Substitutions in a minibinder against a DUF1273 domain-containing protein

Target, from an Oscillospiraceae bacterium: MTSKNILHTCCFIGRRKIEESEGLTLSIRQHIERLITEERVNTFLFGSRSDFDRLCLKTVSELQKQYPHIKRIYVRAEFPFIDDTYKAYLLRSYDETYYPEAILGTGRAVYIRRNRHMIDNSRFCIVYLDEASAPRNSGTRQAVAYAKAKGAITVNIAEA

Starting binder, 63 residues: MDPIARRLKFLIKDVRENKAALKENDDFDKEDKRIAMRSMNNAERELERLYRERRRSGGGDDD

The two are predicted to dock like this:
Amino acid sequence: MTSKNILHTCCFIGRRKIEESEGLTLSIRQHIERLITEERVNTFLFGSRSDFDRLCLKTVSELQKQYPHIKRIYVRAEFPFIDDTYKAYLLRSYDETYYPEAILGTGRAVYIRRNRHMIDNSRFCIVYLDEASAPRNSGTRQAVAYAKAKGAITVNIAEA
Amino acid sequence: MDPIARRLKFLIKDVRENKAALKENDDFDKEDKRIAMRSMNNAERELERLYRERRRSGGGDDD
């Protein structure tokens, strides 16, 4: 991903469990569509299959019908080499997938490092972090803190 | 050990650690974990095969 494309990239960081509601879904859609139309975002990065990430993926996929130039990219933390079955499985839902070479060999920290990679390559971050319920040292809390420290434009949908 | 064999050993260690981390990662549901784990098991098996072949051809008398 080039440094110029960072300006047009949004990533998603969220919890494994969320309470879906019509209000949450509308809020996510409004923020994503504003990014597409007003901020010229064309690339959306996903790192997990959590409930939040799946809701965001569904929303971006629906908007892709209206804005066919946008891309959905799955950023892997699992392993750089994947078999054809797993690749086909991912490409049913995403337009592209890749493994960031810089996270290779980071062991059990690989998921934290993948989230940081996505943040480093994104101007915008849409996050779901319920400050009252999230564990103090959760991966989501750490990623949101990193995004804010880096100066990424961060929107916490849980505060909508 | 030669550089390629060392690299293969590194990758084998890494895939084993990543498998353990995936098992504990609640951001993936059961089906996602099963498919990803199968892919990593296949990668691990292939890396182990390549490592054995490299050790045999590159340094068969030092282990």
């Amino acid at each position: 991903m080039t440094s110029k494309n960072i300006l047009h990239t949004c990533c998603f960081i969220g919890r494994r469990k969320i309470e879906e509601s019509e209000g949450l879904t509308l809020s996510i859609r409004q923020h994503i569509e504003r990014l597409i139309t007003e901020e010229r975002v064309n690339t959306f990065l996903f790192g997990s299959r959590s409930d939040f990430d799946r809701l965001c993926l569904k929303t971006v996929s629906e908007l892709q019908k209206q804005y066919p130039h946008i891309k959905r990219i799955y950023v892997r933390a699992e392993f750089p080499f994947i078999d054809d079955t797993y690749k086909a499985y991912l490409l049913r839902s995403y337009d592209e997938t890749y493994y960031p070479e810089a996270i290779l060999g980071t062991g059990r920290a690989v998921y934290i490092r993948r989230n940081r990679h996505m943040i480093d390559n994104s101007r915008f971050c849409i996050v779901y972090l319920d400050e009252a319920s999230a564990p103090r040292n959760s991966g989501t809390r750490q990623a949101v803190a990193y995004a804010k420290a880096k100066g990424a434009i961060t929107v916490n949908i849980a505060e909508a | 050990m030669d550089p390629i064999a060392r690299r293969l050993k590194f990758l084998i260690k890494d895939v084993r650690e990543n498998k353990a981390a995936l098992k504990e990662n609640d951001d993936f549901d059961k089906e996602d974990k099963r498919i990803a784990m199968r892919s990593m098991n296949n990668a691990e098996r292939e890396l182990e095969r390549l490592y054995r072949e490299r050790r045999r051809s590159g340094g068969g008398d030092d282990d």

The target site combines a hydrophobic patch around Phe79 and Leu104, the aromatic faces of Tyr86, Tyr89 and Tyr111, and the basic residues Arg16, Arg49, Arg54 and Arg108. The binder meets it with two helices and their connecting loop. All structures and binding effects here are computed, not measured.

The first design, p.Glu17Ala/p.Ala43Lys, is flagged as probably neutral for predicted affinity. In helix 1, Ala17 only grazes target Gly107, where glutamate packed. In helix 2, Lys43 keeps alanine's contact with target Phe79 and reaches Phe81, Ile82 and Asp83. Binder Glu24 loses its salt bridge to Arg108, so gains and losses may cancel. The starting binder stays.

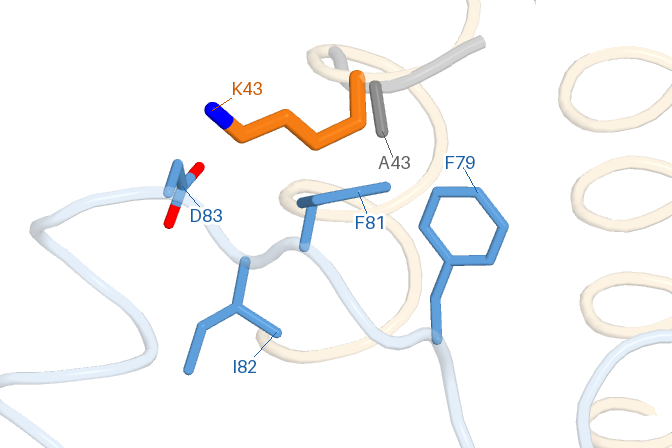
The p.Ala43Lys substitution beside target Phe79, Phe81, Ile82 and Asp83, with the old side chain gray, the new one orange and target residues blue. These views use one predicted model apiece and draw its polar contacts as dashes; the discussion ignores those that don't recur across predictions.

The p.Asp14Tyr/p.Ile35Phe variant is predicted to bind more avidly than the starting binder. Tyr14, in helix 1, keeps aspartate's contacts with target Phe79 and Gly105, adds packing on Leu104, and hydrogen-bonds to Tyr99 and the Ile103 backbone. Phe35, in helix 2, adds target Thr85 to isoleucine's Tyr86 and Tyr89. Aromatic rings plausibly suit these largely nonpolar surfaces, though neither substitution can claim the credit alone. Both are carried forward.

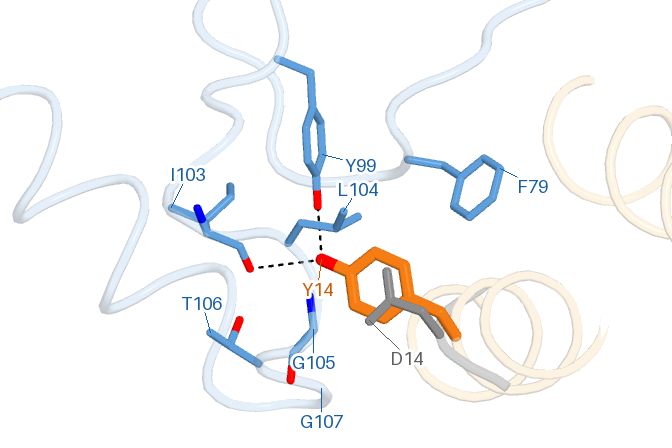
The p.Asp14Tyr substitution with target Phe79, Tyr99 and Ile103 to Gly107.

Following p.Phe35Leu/p.Met40Ile, the binder is expected to bind far less tightly than the best design so far. Leu35 retains the two target tyrosines but loses Thr85. Nearby in helix 2, methionine packed on target Glu78 and Phe79, whereas Ile40 makes no steady contact, and the pose shifts. A shorter, branched side chain may lack the necessary reach. The pair is dropped.

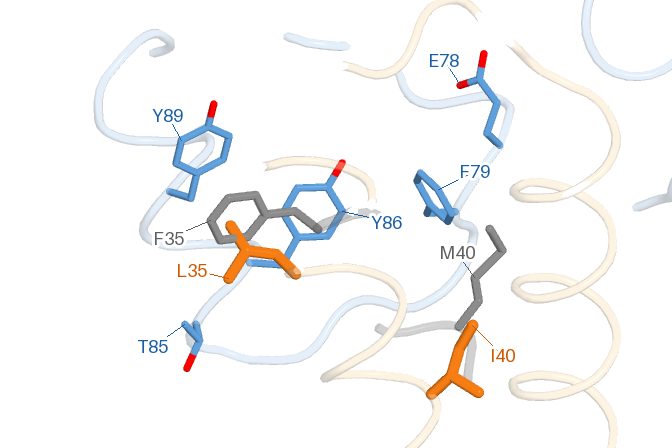
The p.Phe35Leu/p.Met40Ile substitutions with target Glu78, Phe79, Thr85, Tyr86 and Tyr89.

In the model, p.Val15Ala/p.Ser57Ala appears to leave binding about the same. Ala15, in helix 1, packs on target Phe79 as valine did, suggesting that a methyl group suffices. Position 57, late in helix 2, has no steady contact either way. Neither is kept.

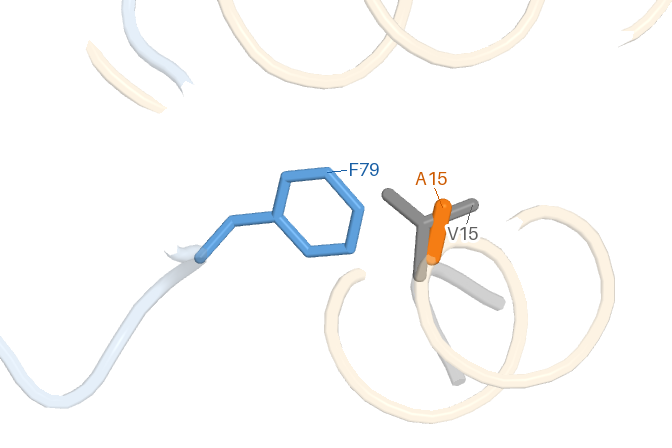
The p.Val15Ala substitution beside target Phe79.

Next, p.Glu17Asp/p.Asp32Gly is expected to weaken the complex. Asp17 packs on target Thr106, where glutamate was skimming Gly107. Asp32, in helix 2, formed a salt bridge with target Arg49 and a hydrogen bond with Tyr89, and glycine supplies neither. Glycine also tends to destabilize helices, making it the likelier cause. Both are discarded.

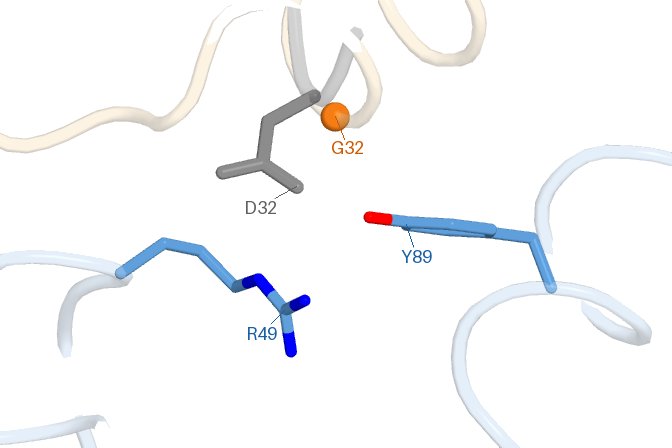
The p.Asp32Gly substitution with target Arg49 and Tyr89.

For p.Ala21Val/p.Arg38Asn, the prediction flags little change in affinity. Val21, in helix 1, packs on target Tyr111, which alanine only brushed. Position 38, in helix 2, stays marginal near target Asp83. Binder Asp32 gains a salt bridge to Arg54 while Asp27 loses backbone hydrogen bonds, perhaps an even trade. The best design so far stands.

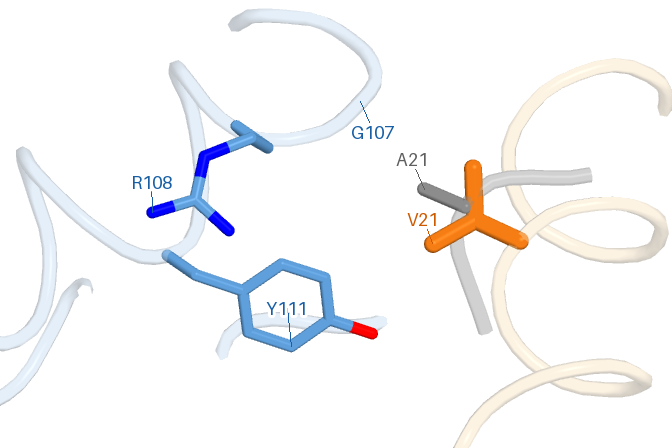
The p.Ala21Val substitution with target Gly107, Arg108 and Tyr111.

The p.Asp26Gln/p.Ser39Lys variant is predicted to bind far less avidly, and is dropped. No reliable pose emerges, so only the old contacts can guide us. Asp26, in the loop, bonded to target Arg16 through its backbone, which glutamine could also offer. Ser39, in helix 2, bonded to the target Asp83 backbone and packed on Tyr86, a spot where lysine may not fit.

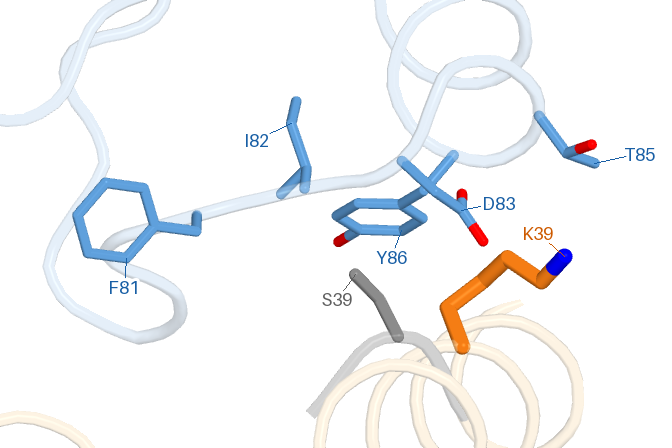
The p.Ser39Lys substitution with target Phe81, Ile82, Asp83, Thr85 and Tyr86.

Following p.Phe28Arg/p.Asp29Glu, predicted binding is much weaker, and the binder cannot be placed with confidence. Both positions are in the loop. Phe28 packed on target Arg49, Glu78 and Tyr111, while Asp29 only grazed Arg16 and Arg54. Replacing the ring with a positive charge near target arginines is the more probable problem. The pair is set aside.

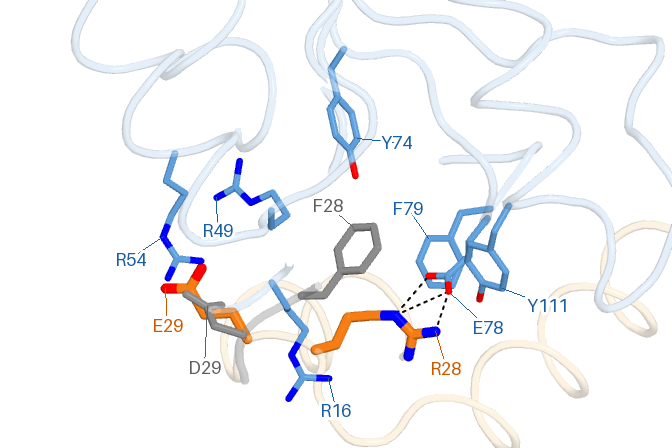
The p.Phe28Arg/p.Asp29Glu substitutions with target Arg16, Arg49, Arg54, Tyr74, Glu78, Phe79 and Tyr111.

The pair p.Glu24Arg/p.Asp26Glu appears to impair modelled binding severely. At the end of helix 1, Arg24 packs on target Gly107 and Arg108, replacing glutamate's salt bridge to Arg108 with like charges side by side. Glu26 loses the backbone bond to Arg16, and the pose shifts. Repulsion is a plausible cause, and neither substitution is kept.

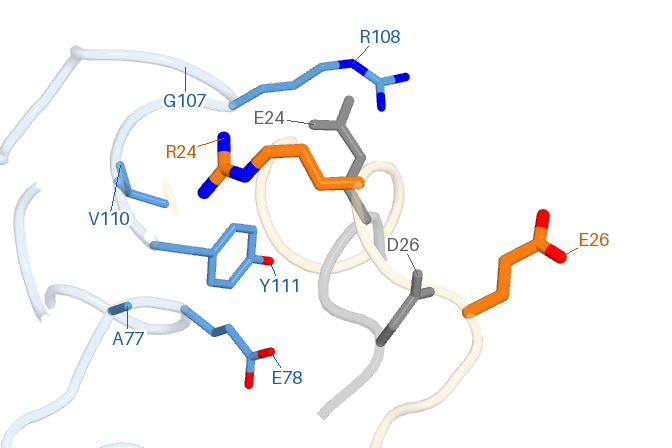
The p.Glu24Arg/p.Asp26Glu substitutions with target Ala77, Glu78, Gly107, Arg108, Val110 and Tyr111.

With p.Val15Ala/p.Arg38Gln, the complex is expected to be essentially unchanged. Ala15 again packs on target Phe79, and Gln38, like arginine, scarcely reaches Asp83. Position 38 seems to contribute little. The best design so far remains.

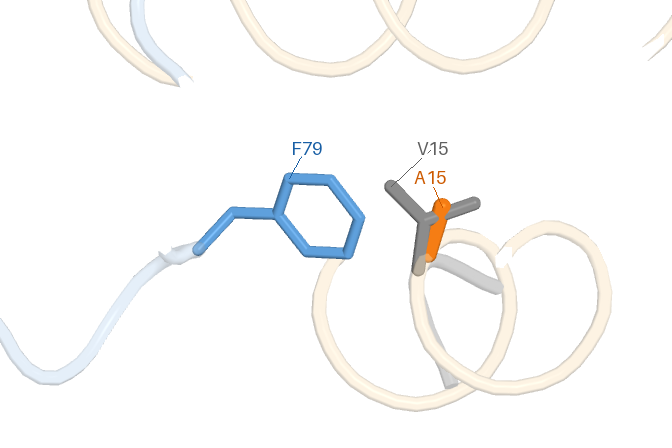
The p.Val15Ala substitution next to target Phe79.

The design p.Leu22Lys/p.Glu24Arg is flagged for a large predicted loss of affinity, with no trustworthy pose. Leu22, in helix 1, only brushed target Tyr111, and Glu24 paired with Arg108. Two new positive charges approach a basic surface, and the repeated loss with Arg24 fits the repulsion argument without isolating it. Both are dropped.

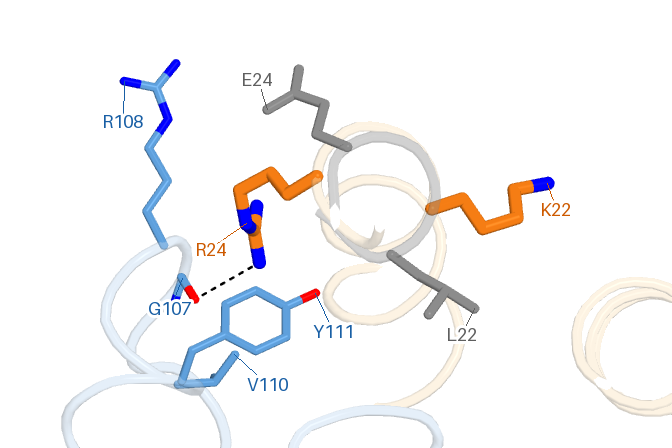
The p.Leu22Lys/p.Glu24Arg substitutions with target Gly107, Arg108, Val110 and Tyr111.

The p.Phe28Lys/p.Ser39Trp variant is expected to bind far less avidly, and its placement is uncertain. Lysine removes the ring that lay against target Tyr111, and tryptophan puts great bulk where serine bonded to the Asp83 backbone. Either could account for the loss, and neither is retained.

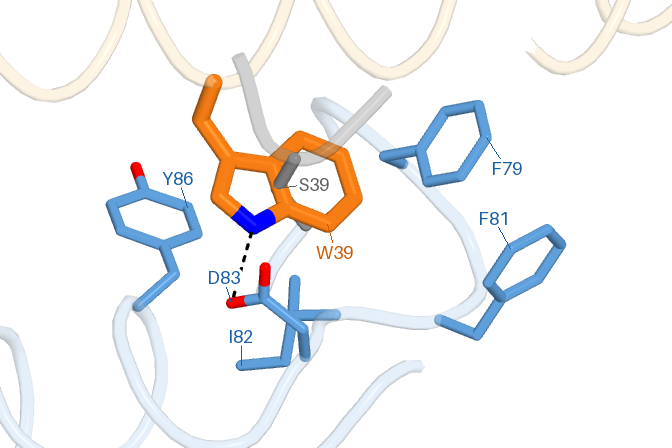
The p.Ser39Trp substitution with target Phe79, Phe81, Ile82, Asp83 and Tyr86.

Following p.Lys23Arg/p.Phe35Leu, the binder is predicted to bind more tightly. Position 23, in helix 1, has no steady target contact before or after. Leu35 keeps target Tyr86 and Tyr89 and gives up Thr85, while binder Asn18 replaces Tyr14 in bonding to Tyr99. These contacts do not clearly explain the gain, but the result points to Ile40 as the problem in the earlier Leu35 design. This becomes the best design so far.

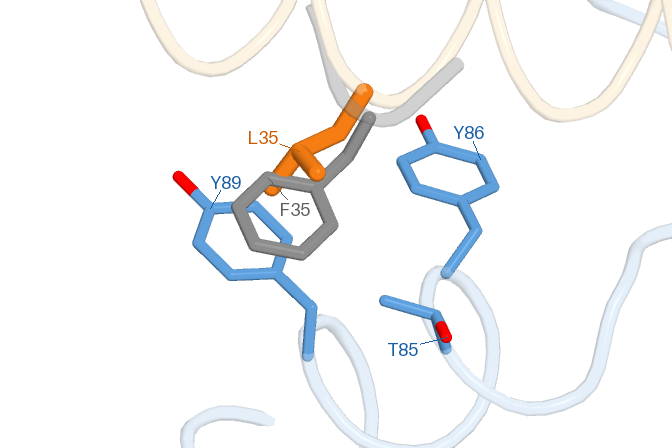
The p.Phe35Leu substitution with target Thr85, Tyr86 and Tyr89.

The pair p.Val15Glu/p.Leu22Met appears to impair predicted binding greatly. Glu15 leaves target Phe79, where valine packed, and only grazes Pro80 and Phe81. Met22 packs on Phe79, away from leucine's place near Tyr111, and binder Asn25 and Phe28 lose Tyr111 too. A carboxylate probably suits the hydrophobic patch poorly. The pair is discarded.

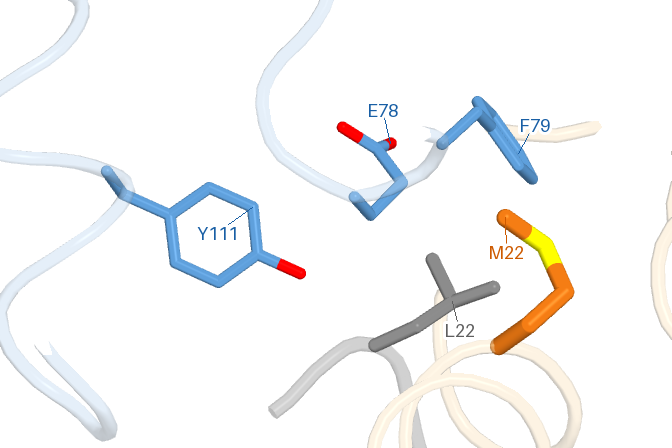
The p.Leu22Met substitution with target Glu78, Phe79 and Tyr111.

Next, p.Val15Trp/p.Asn42Glu is expected to weaken the complex greatly, and yields no dependable pose. Tryptophan may be too large for valine's place against target Phe79. In helix 2, Asn42 hydrogen-bonded to target Asp83, which glutamate would tend to repel. Neither is kept.

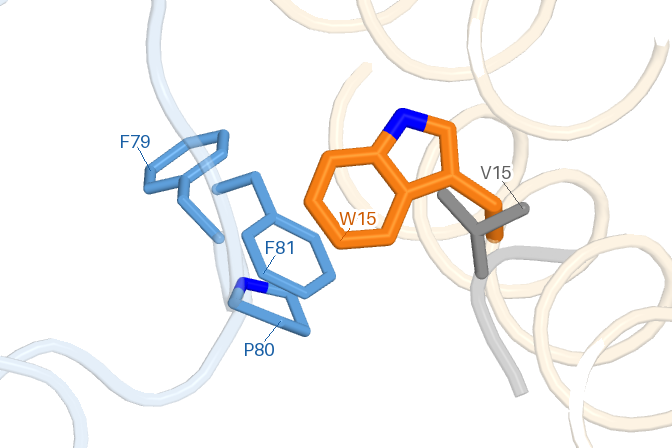
The p.Val15Trp substitution with target Phe79, Pro80 and Phe81.

For p.Glu17Thr/p.Ala21Ile, the flag is a large predicted loss of affinity. Thr17 loosens the contact with target Gly107. Ile21 extends alanine's packing on Tyr111 to Glu78 and Arg108, but the pose shifts and binder Val15 leaves Phe79. Since valine was tolerated at 21, isoleucine may exceed the available room, though Thr17 could contribute. Both are dropped.

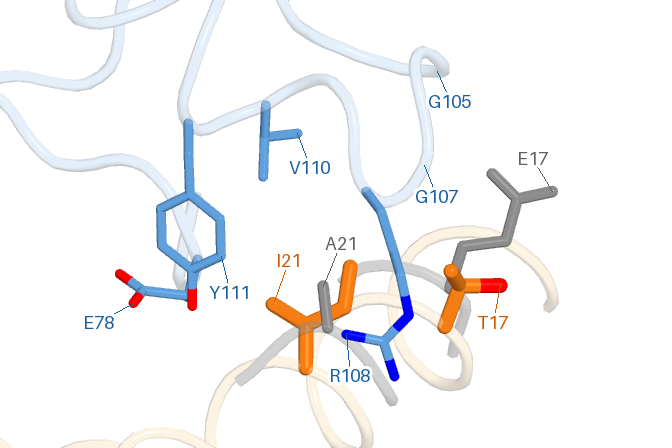
The p.Glu17Thr/p.Ala21Ile substitutions with target Glu78, Gly105, Gly107, Arg108, Val110 and Tyr111.

The p.Leu11Ala/p.Asp26Lys variant is predicted to bind about as well as the best design so far, which stays. Ala11, in helix 1, gives up leucine's packing on target Phe81 and just brushes Phe79. Lys26 preserves the backbone bond to Arg16. This tolerance of charge reversal suggests that the earlier losses involving position 26 owed more to the partner substitutions.

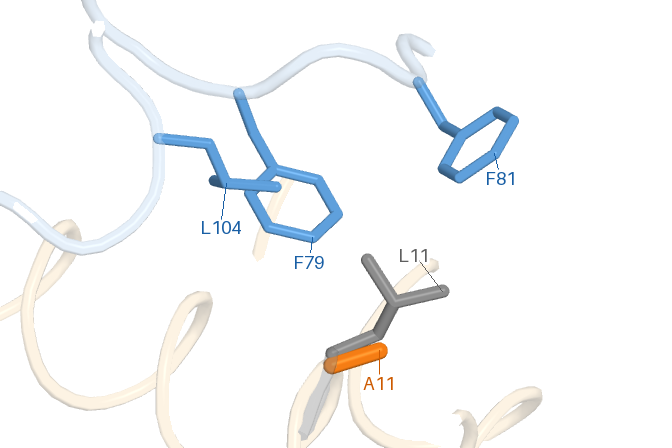
The p.Leu11Ala substitution with target Phe79, Phe81 and Leu104.

Following p.Leu22Thr/p.Phe28Arg, the binder is expected to bind far less tightly. Thr22 hydrogen-bonds to target Tyr111, which leucine only grazed. Arg28 forms a salt bridge with target Glu78 and bonds to Tyr74 and Tyr86, but gives up the ring's packing on Tyr111, and binder Asp29 loses its salt bridge to Arg54. The new polar contacts apparently do not repay these losses, and the pair is dropped.

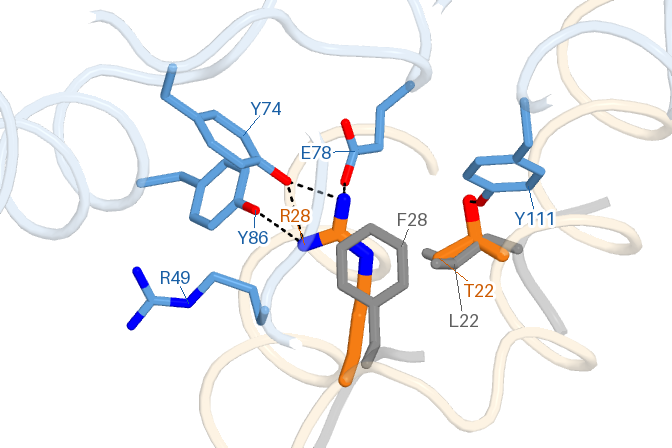
The p.Leu22Thr/p.Phe28Arg substitutions with target Arg49, Tyr74, Glu78, Tyr86 and Tyr111.

The best design overall differs from the start by p.Asp14Tyr/p.Lys23Arg/p.Ile35Leu. It is predicted to bind better than the starting binder, with a confidently modelled interface.

Final binder: MDPIARRLKFLIKYVRENKAALRENDDFDKEDKRLAMRSMNNAERELERLYRERRRSGGGDDD

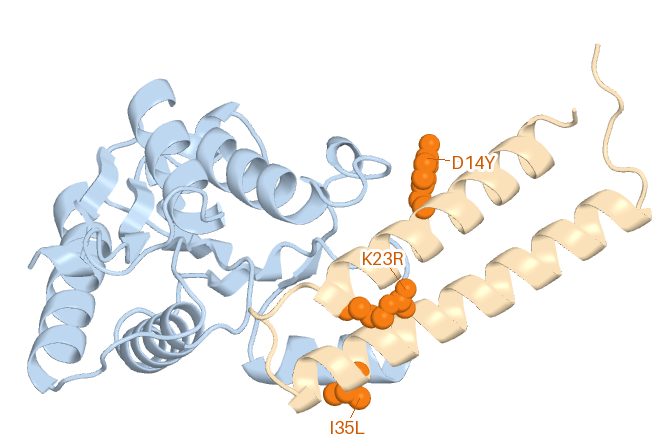
The final complex, with the target pale blue, the binder pale orange and side chains that differ from the start as orange spheres.

Against this target, the predictions favor nonpolar packing framed by acidic residues. On the binder, they favor Tyr14 against target Leu104 and Gly105, valine or alanine at 15 and the long Met40 against Phe79, Phe28 against Glu78 and Tyr111, and leucine at 35 against Tyr86 and Tyr89. Binder Glu24, Asp29 and Asp32 pair with target Arg108, Arg54 and Arg49, while the small polar Ser39 and Asn42 bond to Asp83. Positions 11, 26, 38 and 57 look more permissive.

Because the substitutions come in pairs, the cautions are inferences. The predictions disfavor positive charge at binder positions 24 and 28, bulk or negative charge at 15, large side chains at 21 and 39, glycine at 32, isoleucine at 40 and an acid at 42. Leu22 also seems best left alone, since every design that replaces it fares far worse.